# Side-chain changes in a nanobody designed against the minor tail protein

The target is the minor tail protein, or possibly one domain of it.

Target sequence: MMNEFVWKLEVEYPEGPNYAPPNWEPDDEYIDRFGTDQFWWPTVRRCYLSRSAAVNRANLLESYGARVRLFRSQPLTFEERNFQHTYPPLRSLPGGAE

Starting nanobody, numbered sequentially: QVQLVESGGGLVQAGGSLRLSCAVSGRTDDLIFVGWFRQAPGKEREFVAGIQVEPSNTYVADSAKGRFTISRDNAKNSVYLQMDSLKPEDTALYYCAAIDENGDPGINRPSSYSYWGQGTQVTVSS

Modelled complex:
Amino acid sequence: MMNEFVWKLEVEYPEGPNYAPPNWEPDDEYIDRFGTDQFWWPTVRRCYLSRSAAVNRANLLESYGARVRLFRSQPLTFEERNFQHTYPPLRSLPGGAE
Amino acid sequence: QVQLVESGGGLVQAGGSLRLSCAVSGRTDDLIFVGWFRQAPGKEREFVAGIQVEPSNTYVADSAKGRFTISRDNAKNSVYLQMDSLKPEDTALYYCAAIDENGDPGINRPSSYSYWGQGTQVTVSS
């Protein structure tokens, strides 16, 4: 169910361009997925639609040695915006002088 | 949209150095990784080195380790590939490429990259 809020993370990473968590080692599945045997930080999305998704990502980042702060937006509001329609609408019911 | 523009290619003797630049503009998308690929005639495009956008962890292919260094200047939205101890085998067209937030982070695979530059030629003479 969609909430009226979004969530974001601010992350403080350990310093260094070649960081890896202590005793971290890749397995073959990791190397195949990421294309590297070097540590890859889990990505952080611009926002998350649920608190649990944001918190799960924060916990993962902290498990690798980052420090994470969690934020919630103000209540969202939406305003209709127009766009150039490329495709004609599906056939509508007769009787509209639309 | 994101545009990537490479510069710094040229002709250099073996053992020499070059520094490639990749200017990133139009950063309205959530880029997560910027990498360099190279392609020699008749060969497949191969990963050389790259840098994660946040944090700036660096990744260097085995063929380039110890010789190539990647760095980033956030103020200039630019990524640099410093190439030292160049060999004739390094002769190739070098491409800057980027993965966005929706991409799969297989950094050695060209299919992971949504944005590509036009390339800059590096020629290393013996």

All structures and binding outcomes are computational predictions, and none has been measured.

## T58S/Y59M/R109K

The T58S/Y59M/R109K variant shows poorer predicted binding than the starting design, the first incumbent. In CDR2, Met59 still meets target Gln38 and Trp40 but loses tyrosine's contact with Thr36 and hydrogen bond to the Phe39 backbone, while Ser58 loses the bond to target Gln38. In CDR3, Lys109 gives up arginine's bonds to the backbone of target Asp32 and Arg33. Any of these losses could contribute.

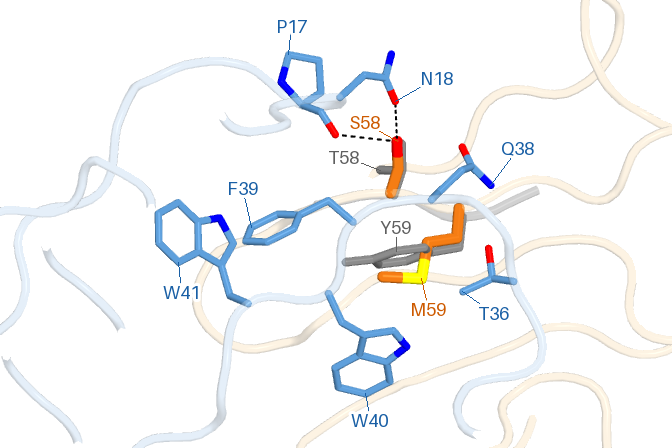
Y59M and T58S near target Pro17, Gln38 and Trp40, with old side chains gray, new ones orange and target residues blue. Here and below, any dashes link polar atoms that lie close in one sampled model; a bond that most other predictions lack is treated as absent in the text.

## D30Y/F33Y/S56I

D30Y/F33Y/S56I against the incumbent gives the incumbent a large predicted advantage. In CDR1, tyrosine cannot reproduce Asp30's salt bridge to target Arg46, but no reliable complex emerges, so the cause remains open.

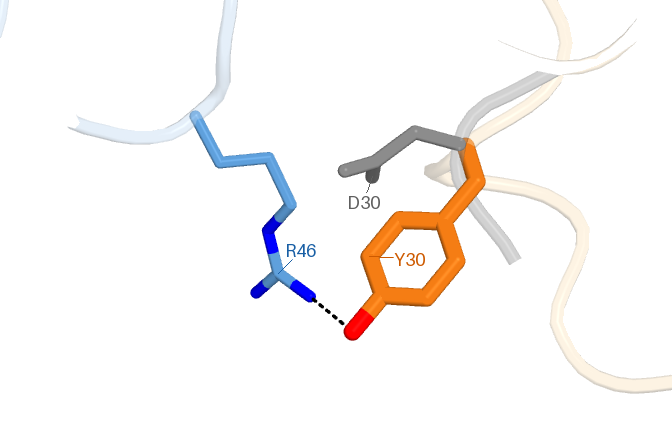
D30Y beside target Arg46.

## F33Y/Y59F/N102S

F33Y/Y59F/N102S is likely a wash for binding. Binder Tyr33 still rests against target Trp40, and Phe59 covers Thr36, Gln38, Phe39 and Trp40 without the former hydrogen bond. Ser102 loses only a glancing contact with target Arg45. At position 59, the ring seems to matter more than the hydroxyl.

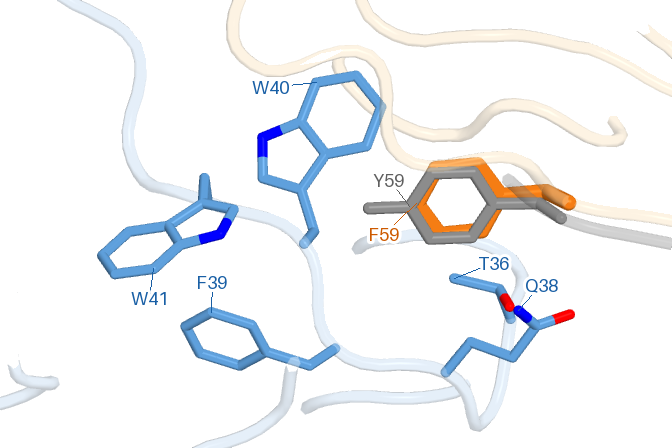
Y59F with target Thr36, Gln38, Phe39 and Trp40.

## F33W/Y59K/N108R

F33W/Y59K/N108R likely disfavors complex formation severely, and yields no dependable model. A larger ring at 33 and a charge at 59 may both suit target Trp40 poorly, although the arginine introduced near target Gly35 could also be responsible.

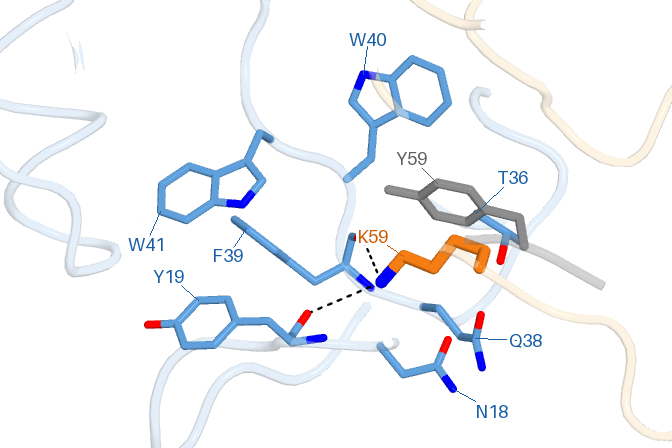
Y59K near target Gln38, Phe39 and Trp40.

## D30N/Y59R/G106A

Carrying D30N/Y59R/G106A, the binder is expected to attach much less firmly. The changes remove the charge facing target Arg46, replace the ring at 59 with a cation and add a methyl group near target Phe34. The binding geometry is too uncertain to distinguish their effects.

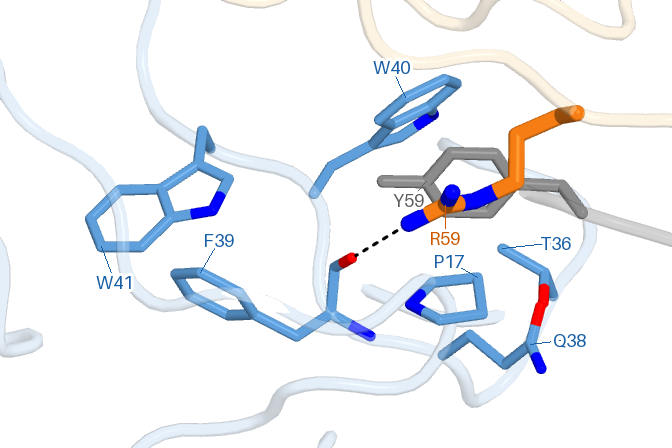
Y59R near target Thr36, Gln38 and Trp40.

## Y59L/I107V

The Y59L/I107V variant shows far poorer predicted binding. Binder Leu59 keeps tyrosine's packing partners but cannot hydrogen bond to target Phe39. The shorter Val107 retains target Trp40 while losing Thr36 and the backbone pairing with Phe34. Trimming both side chains plausibly loosens the fit around Trp40.

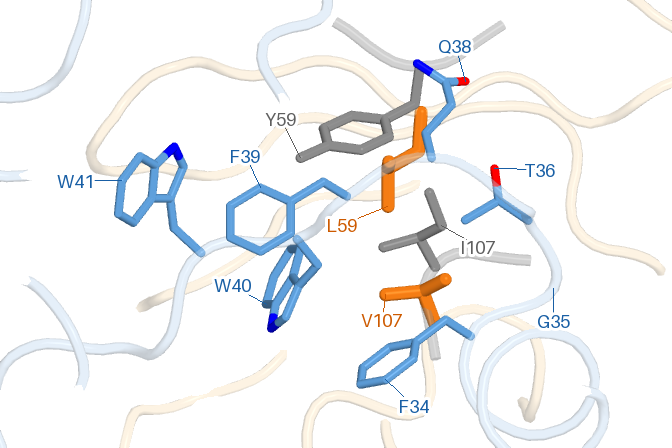
Y59L and I107V around target Phe34, Thr36 and Trp40.

## N57F/N108L

Between N57F/N108L and the incumbent, predicted binding strongly favors the incumbent. Binder Asn57 and Asn108 lie against target Pro17 and Gly35, respectively. Larger hydrophobic groups may not fit there, but the complex cannot be modelled reliably.

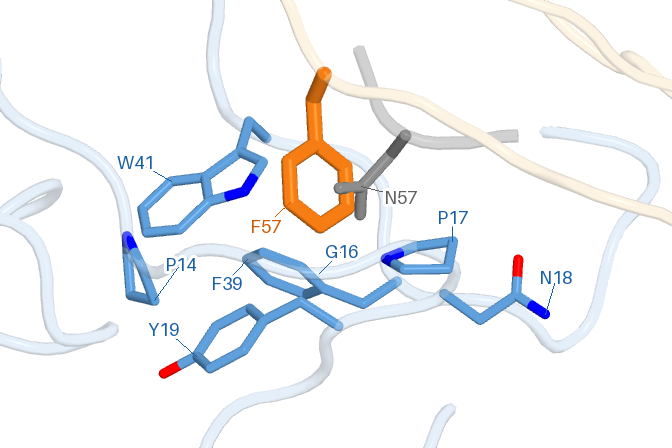
N57F near target Pro17, Tyr19 and Trp41.

## I32H/Q52M/P110V

I32H/Q52M/P110V is likely an improvement in binding, and becomes the incumbent. In CDR1, His32 keeps isoleucine's contact with target Thr43 and adds a hydrogen bond to the Val44 backbone. In CDR2, Met52 gives up glutamine's bond to the target Trp41 backbone but still lies against Trp40 and Trp41, whose rings should suit a flexible, nonpolar chain. Position 110 makes no stable contact before or after. No single change can be credited.

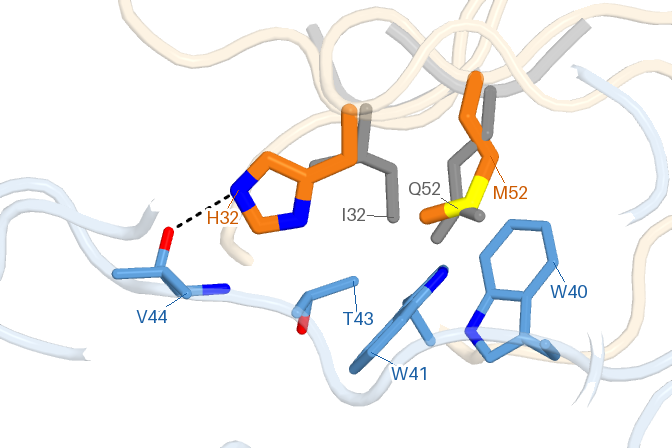
Q52M and I32H with target Trp40, Trp41, Thr43 and Val44.

## D30E/S56H

D30E/S56H likely leaves complex formation essentially unaffected, and is not retained. Binder Glu30 preserves the salt bridge to target Arg46 and adds packing against it, while His56, like serine, only grazes target Pro17. Both positions appear to have some latitude.

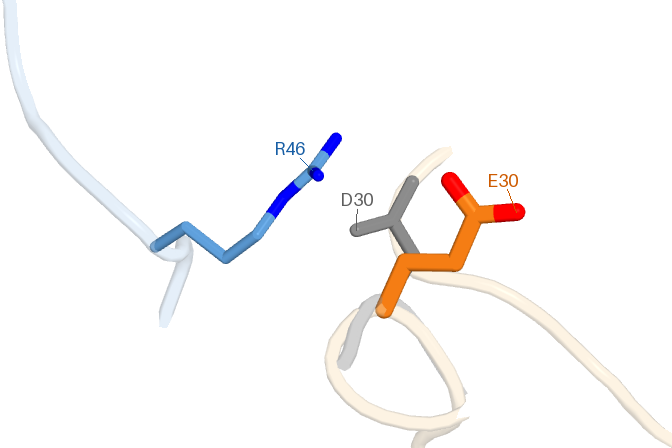
D30E beside target Arg46.

## P55A/D100L

Carrying P55A/D100L, the binder is predicted to attach more firmly, and both changes are kept. Ala55 meets target Tyr13 and Trp41, as proline did, and Leu100 brushes target Thr43, where aspartate had no lasting contact. Binder His32 trades its Val44 bond for one to the Trp41 backbone and reaches Trp40, while Ser56 bonds to the target Gly16 backbone. The benefit may come from this resettling of the loops.

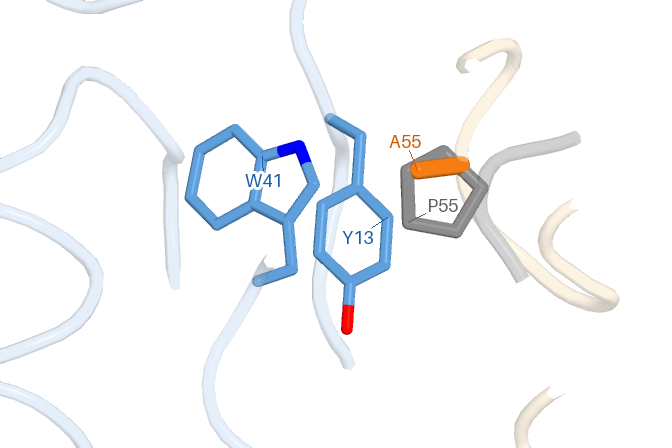
P55A with target Tyr13 and Trp41.

## E54V/A55Y/I107S

The E54V/A55Y/I107S variant shows much poorer predicted binding, with no trustworthy placement on the target. Tyrosine may crowd the site at target Tyr13 and Trp41, valine alters the neighboring Tyr13 contact, and serine lacks the hydrophobic bulk that Ile107 sets against target Trp40.

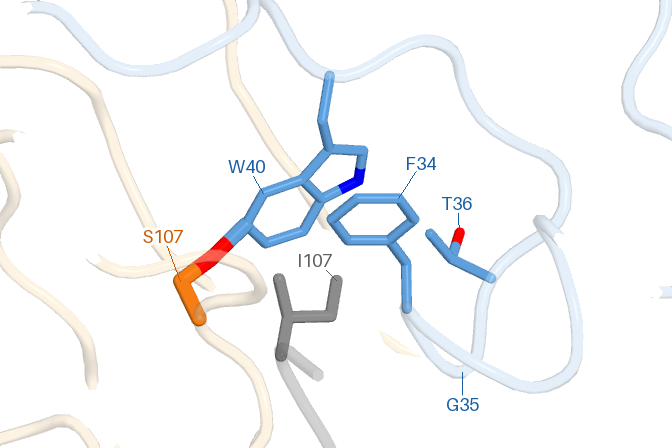
I107S near target Phe34, Thr36 and Trp40.

## A55M/G106V/N108Y

Set against A55M/G106V/N108Y, the incumbent holds a wide advantage in predicted binding. Binder Met55 keeps alanine's partners, Val106 presses against target Arg33 and Phe34, and Tyr108 only skims Gly35. Meanwhile, binder Glu54 loses target Tyr13 and Glu101 loses contacts with Thr43 and Arg45, suggesting that the added bulk displaces the loops.

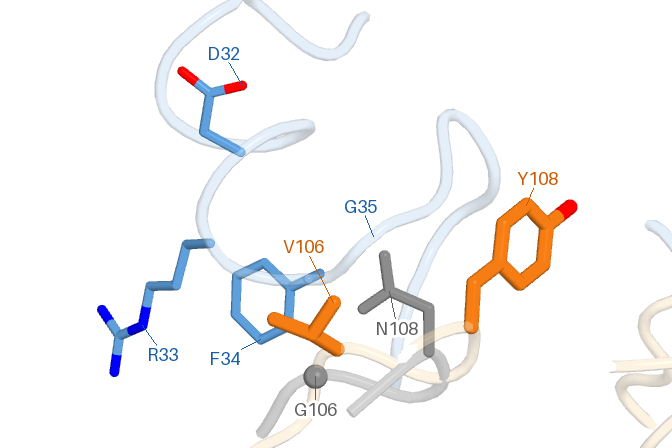
G106V and N108Y beside target Asp32, Arg33, Phe34 and Gly35.

## D30S/E101N/S112N

D30S/E101N/S112N is likely an improvement in binding, and replaces the incumbent. Binder Ser30 abandons the salt bridge to target Arg46. Asn101 keeps glutamate's backbone bond to target Thr43 and contact with Val44 but releases Arg45 and Arg46, and position 112 stays out of contact. Binder Tyr59 and Ile99 gain packing with target Trp40, and His32 with Trp41. A closer fit on the tryptophans may outweigh charge pairs, which water weakens when they are exposed.

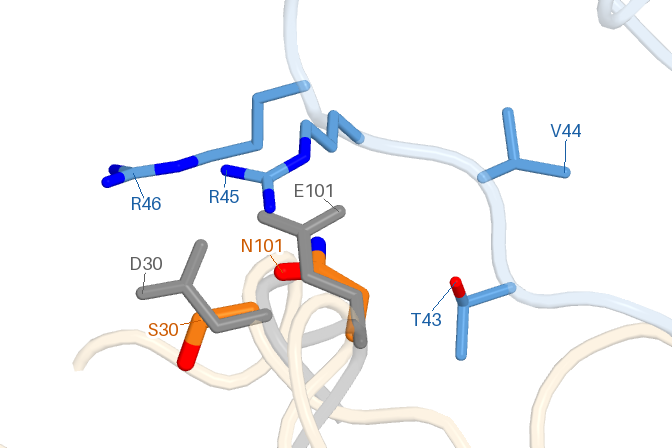
E101N and D30S with target Thr43, Val44, Arg45 and Arg46.

## N57V/T58L/I99H

N57V/T58L/I99H likely disfavors complex formation strongly. In this incumbent, binder Asn57 hydrogen bonds to target Trp41 and the Tyr19 backbone, whereas valine offers only nonpolar contact with Tyr13 and Trp41. Leu58 moves its backbone pairing from target Pro17 to Asn18, His99 loses Trp40, and the whole binder shifts.

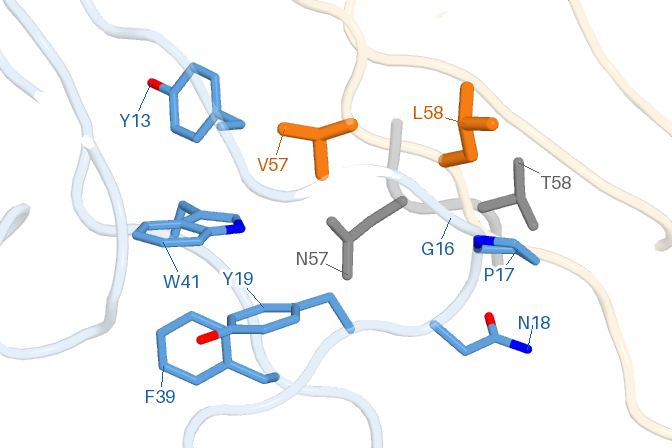
N57V and T58L near target Tyr13, Pro17, Tyr19 and Trp41.

## N57L/N108F

Carrying N57L/N108F, the binder is expected to attach far less firmly. Leu57 likewise exchanges hydrogen bonds for contact with target Tyr13 and Trp41, and Phe108 reaches target Thr36 and Gln38, where asparagine merely brushed Gly35. The binder shifts again, which suggests that Asn57's amide helps hold it in register.

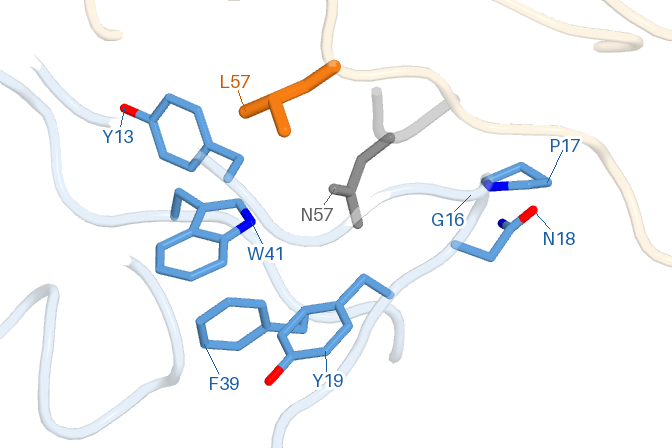
N57L near target Tyr13, Tyr19 and Trp41.

## D29Y/F33M/N108S

The D29Y/F33M/N108S variant shows poorer predicted binding. Binder Tyr29 still touches target Arg46, Met33 still meets Trp40, and Ser108 remains peripheral. The cost may be indirect, since binder His32 loses its packing with both target tryptophans and Tyr59 its bond to Phe39.

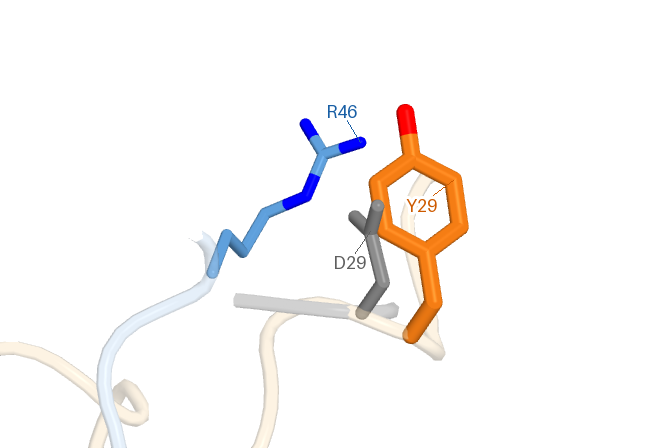
D29Y beside target Arg46.

## N57I/T58W

N57I/T58W versus the incumbent leaves the incumbent far ahead in predicted binding. Isoleucine cannot supply binder Asn57's side-chain hydrogen bonds, and tryptophan may be too large beside target Pro17. Without a credible model, both explanations are tentative.

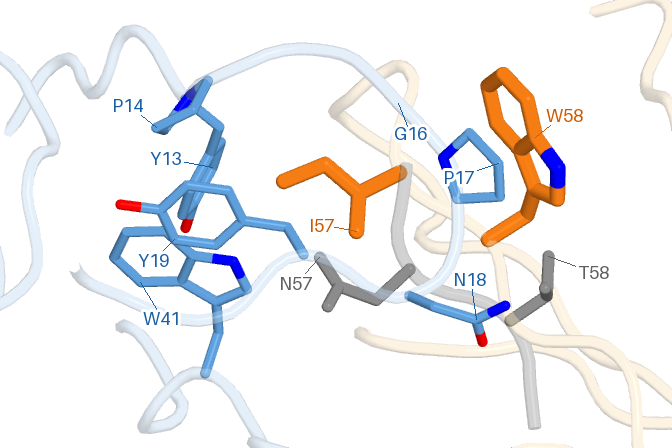
N57I and T58W near target Pro17, Tyr19 and Trp41.

## F33Y/Y59M

F33Y/Y59M is likely a major setback for binding. Binder Tyr33 keeps target Trp40, but Met59 loses Gln38 and Phe39, and His32 loses Trp40 and its bond to Trp41. Because F33Y was tolerated alongside Phe59 in an earlier background, the missing ring at 59 is the likelier cause.

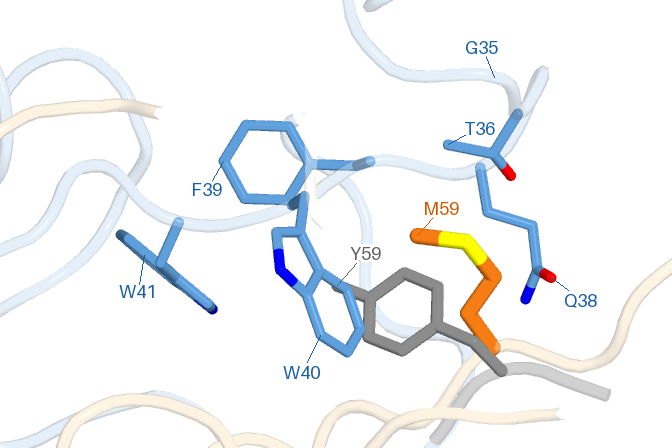
Y59M with target Thr36, Gln38, Phe39 and Trp40.

## What the target wants from a binder

The best design combines D30S/I32H/Q52M/P55A/D100L/E101N/P110V/S112N. Its interface is modelled with confidence, and its predicted binding is far better than that of the starting nanobody.

Final sequence: QVQLVESGGGLVQAGGSLRLSCAVSGRTDSLHFVGWFRQAPGKEREFVAGIMVEASNTYVADSAKGRFTISRDNAKNSVYLQMDSLKPEDTALYYCAAILNNGDPGINRVSNYSYWGQGTQVTVSS

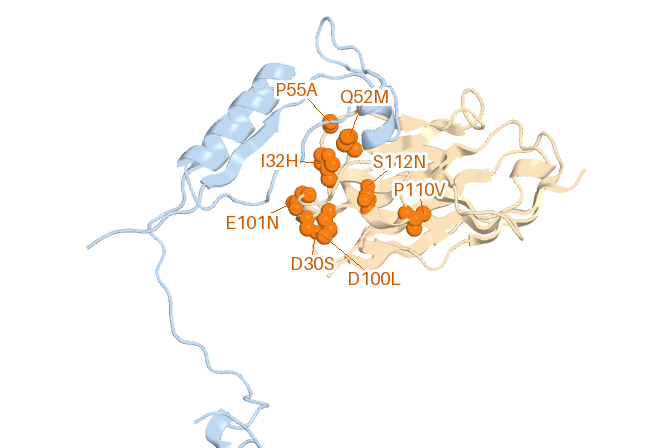
The final complex, with the target pale blue, the binder pale orange and side chains that differ from the start as orange spheres.

The predictions favor a binder that encloses target Trp40 and Trp41 with aromatic and nonpolar groups: His32, Phe or Tyr at 33, Met52, Ile99, Ile107 and an aromatic ring at 59. They also favor a compact residue at 55, against target Tyr13 and Trp41, and hydrogen bonds around this core, from binder Asn57 to target Tyr19 and Trp41, Thr58 to Pro17 and Gln38, and the Ile107 backbone to Phe34. Salt bridges to target Arg45 and Arg46 appear dispensable.

The predictions argue against nonaromatic residues at binder position 59, hydrophobic replacements for Asn57, smaller side chains at 107, and added bulk at 55, 58, 106 or 108. Because every variant combines changes, these preferences are inferences from recurring patterns.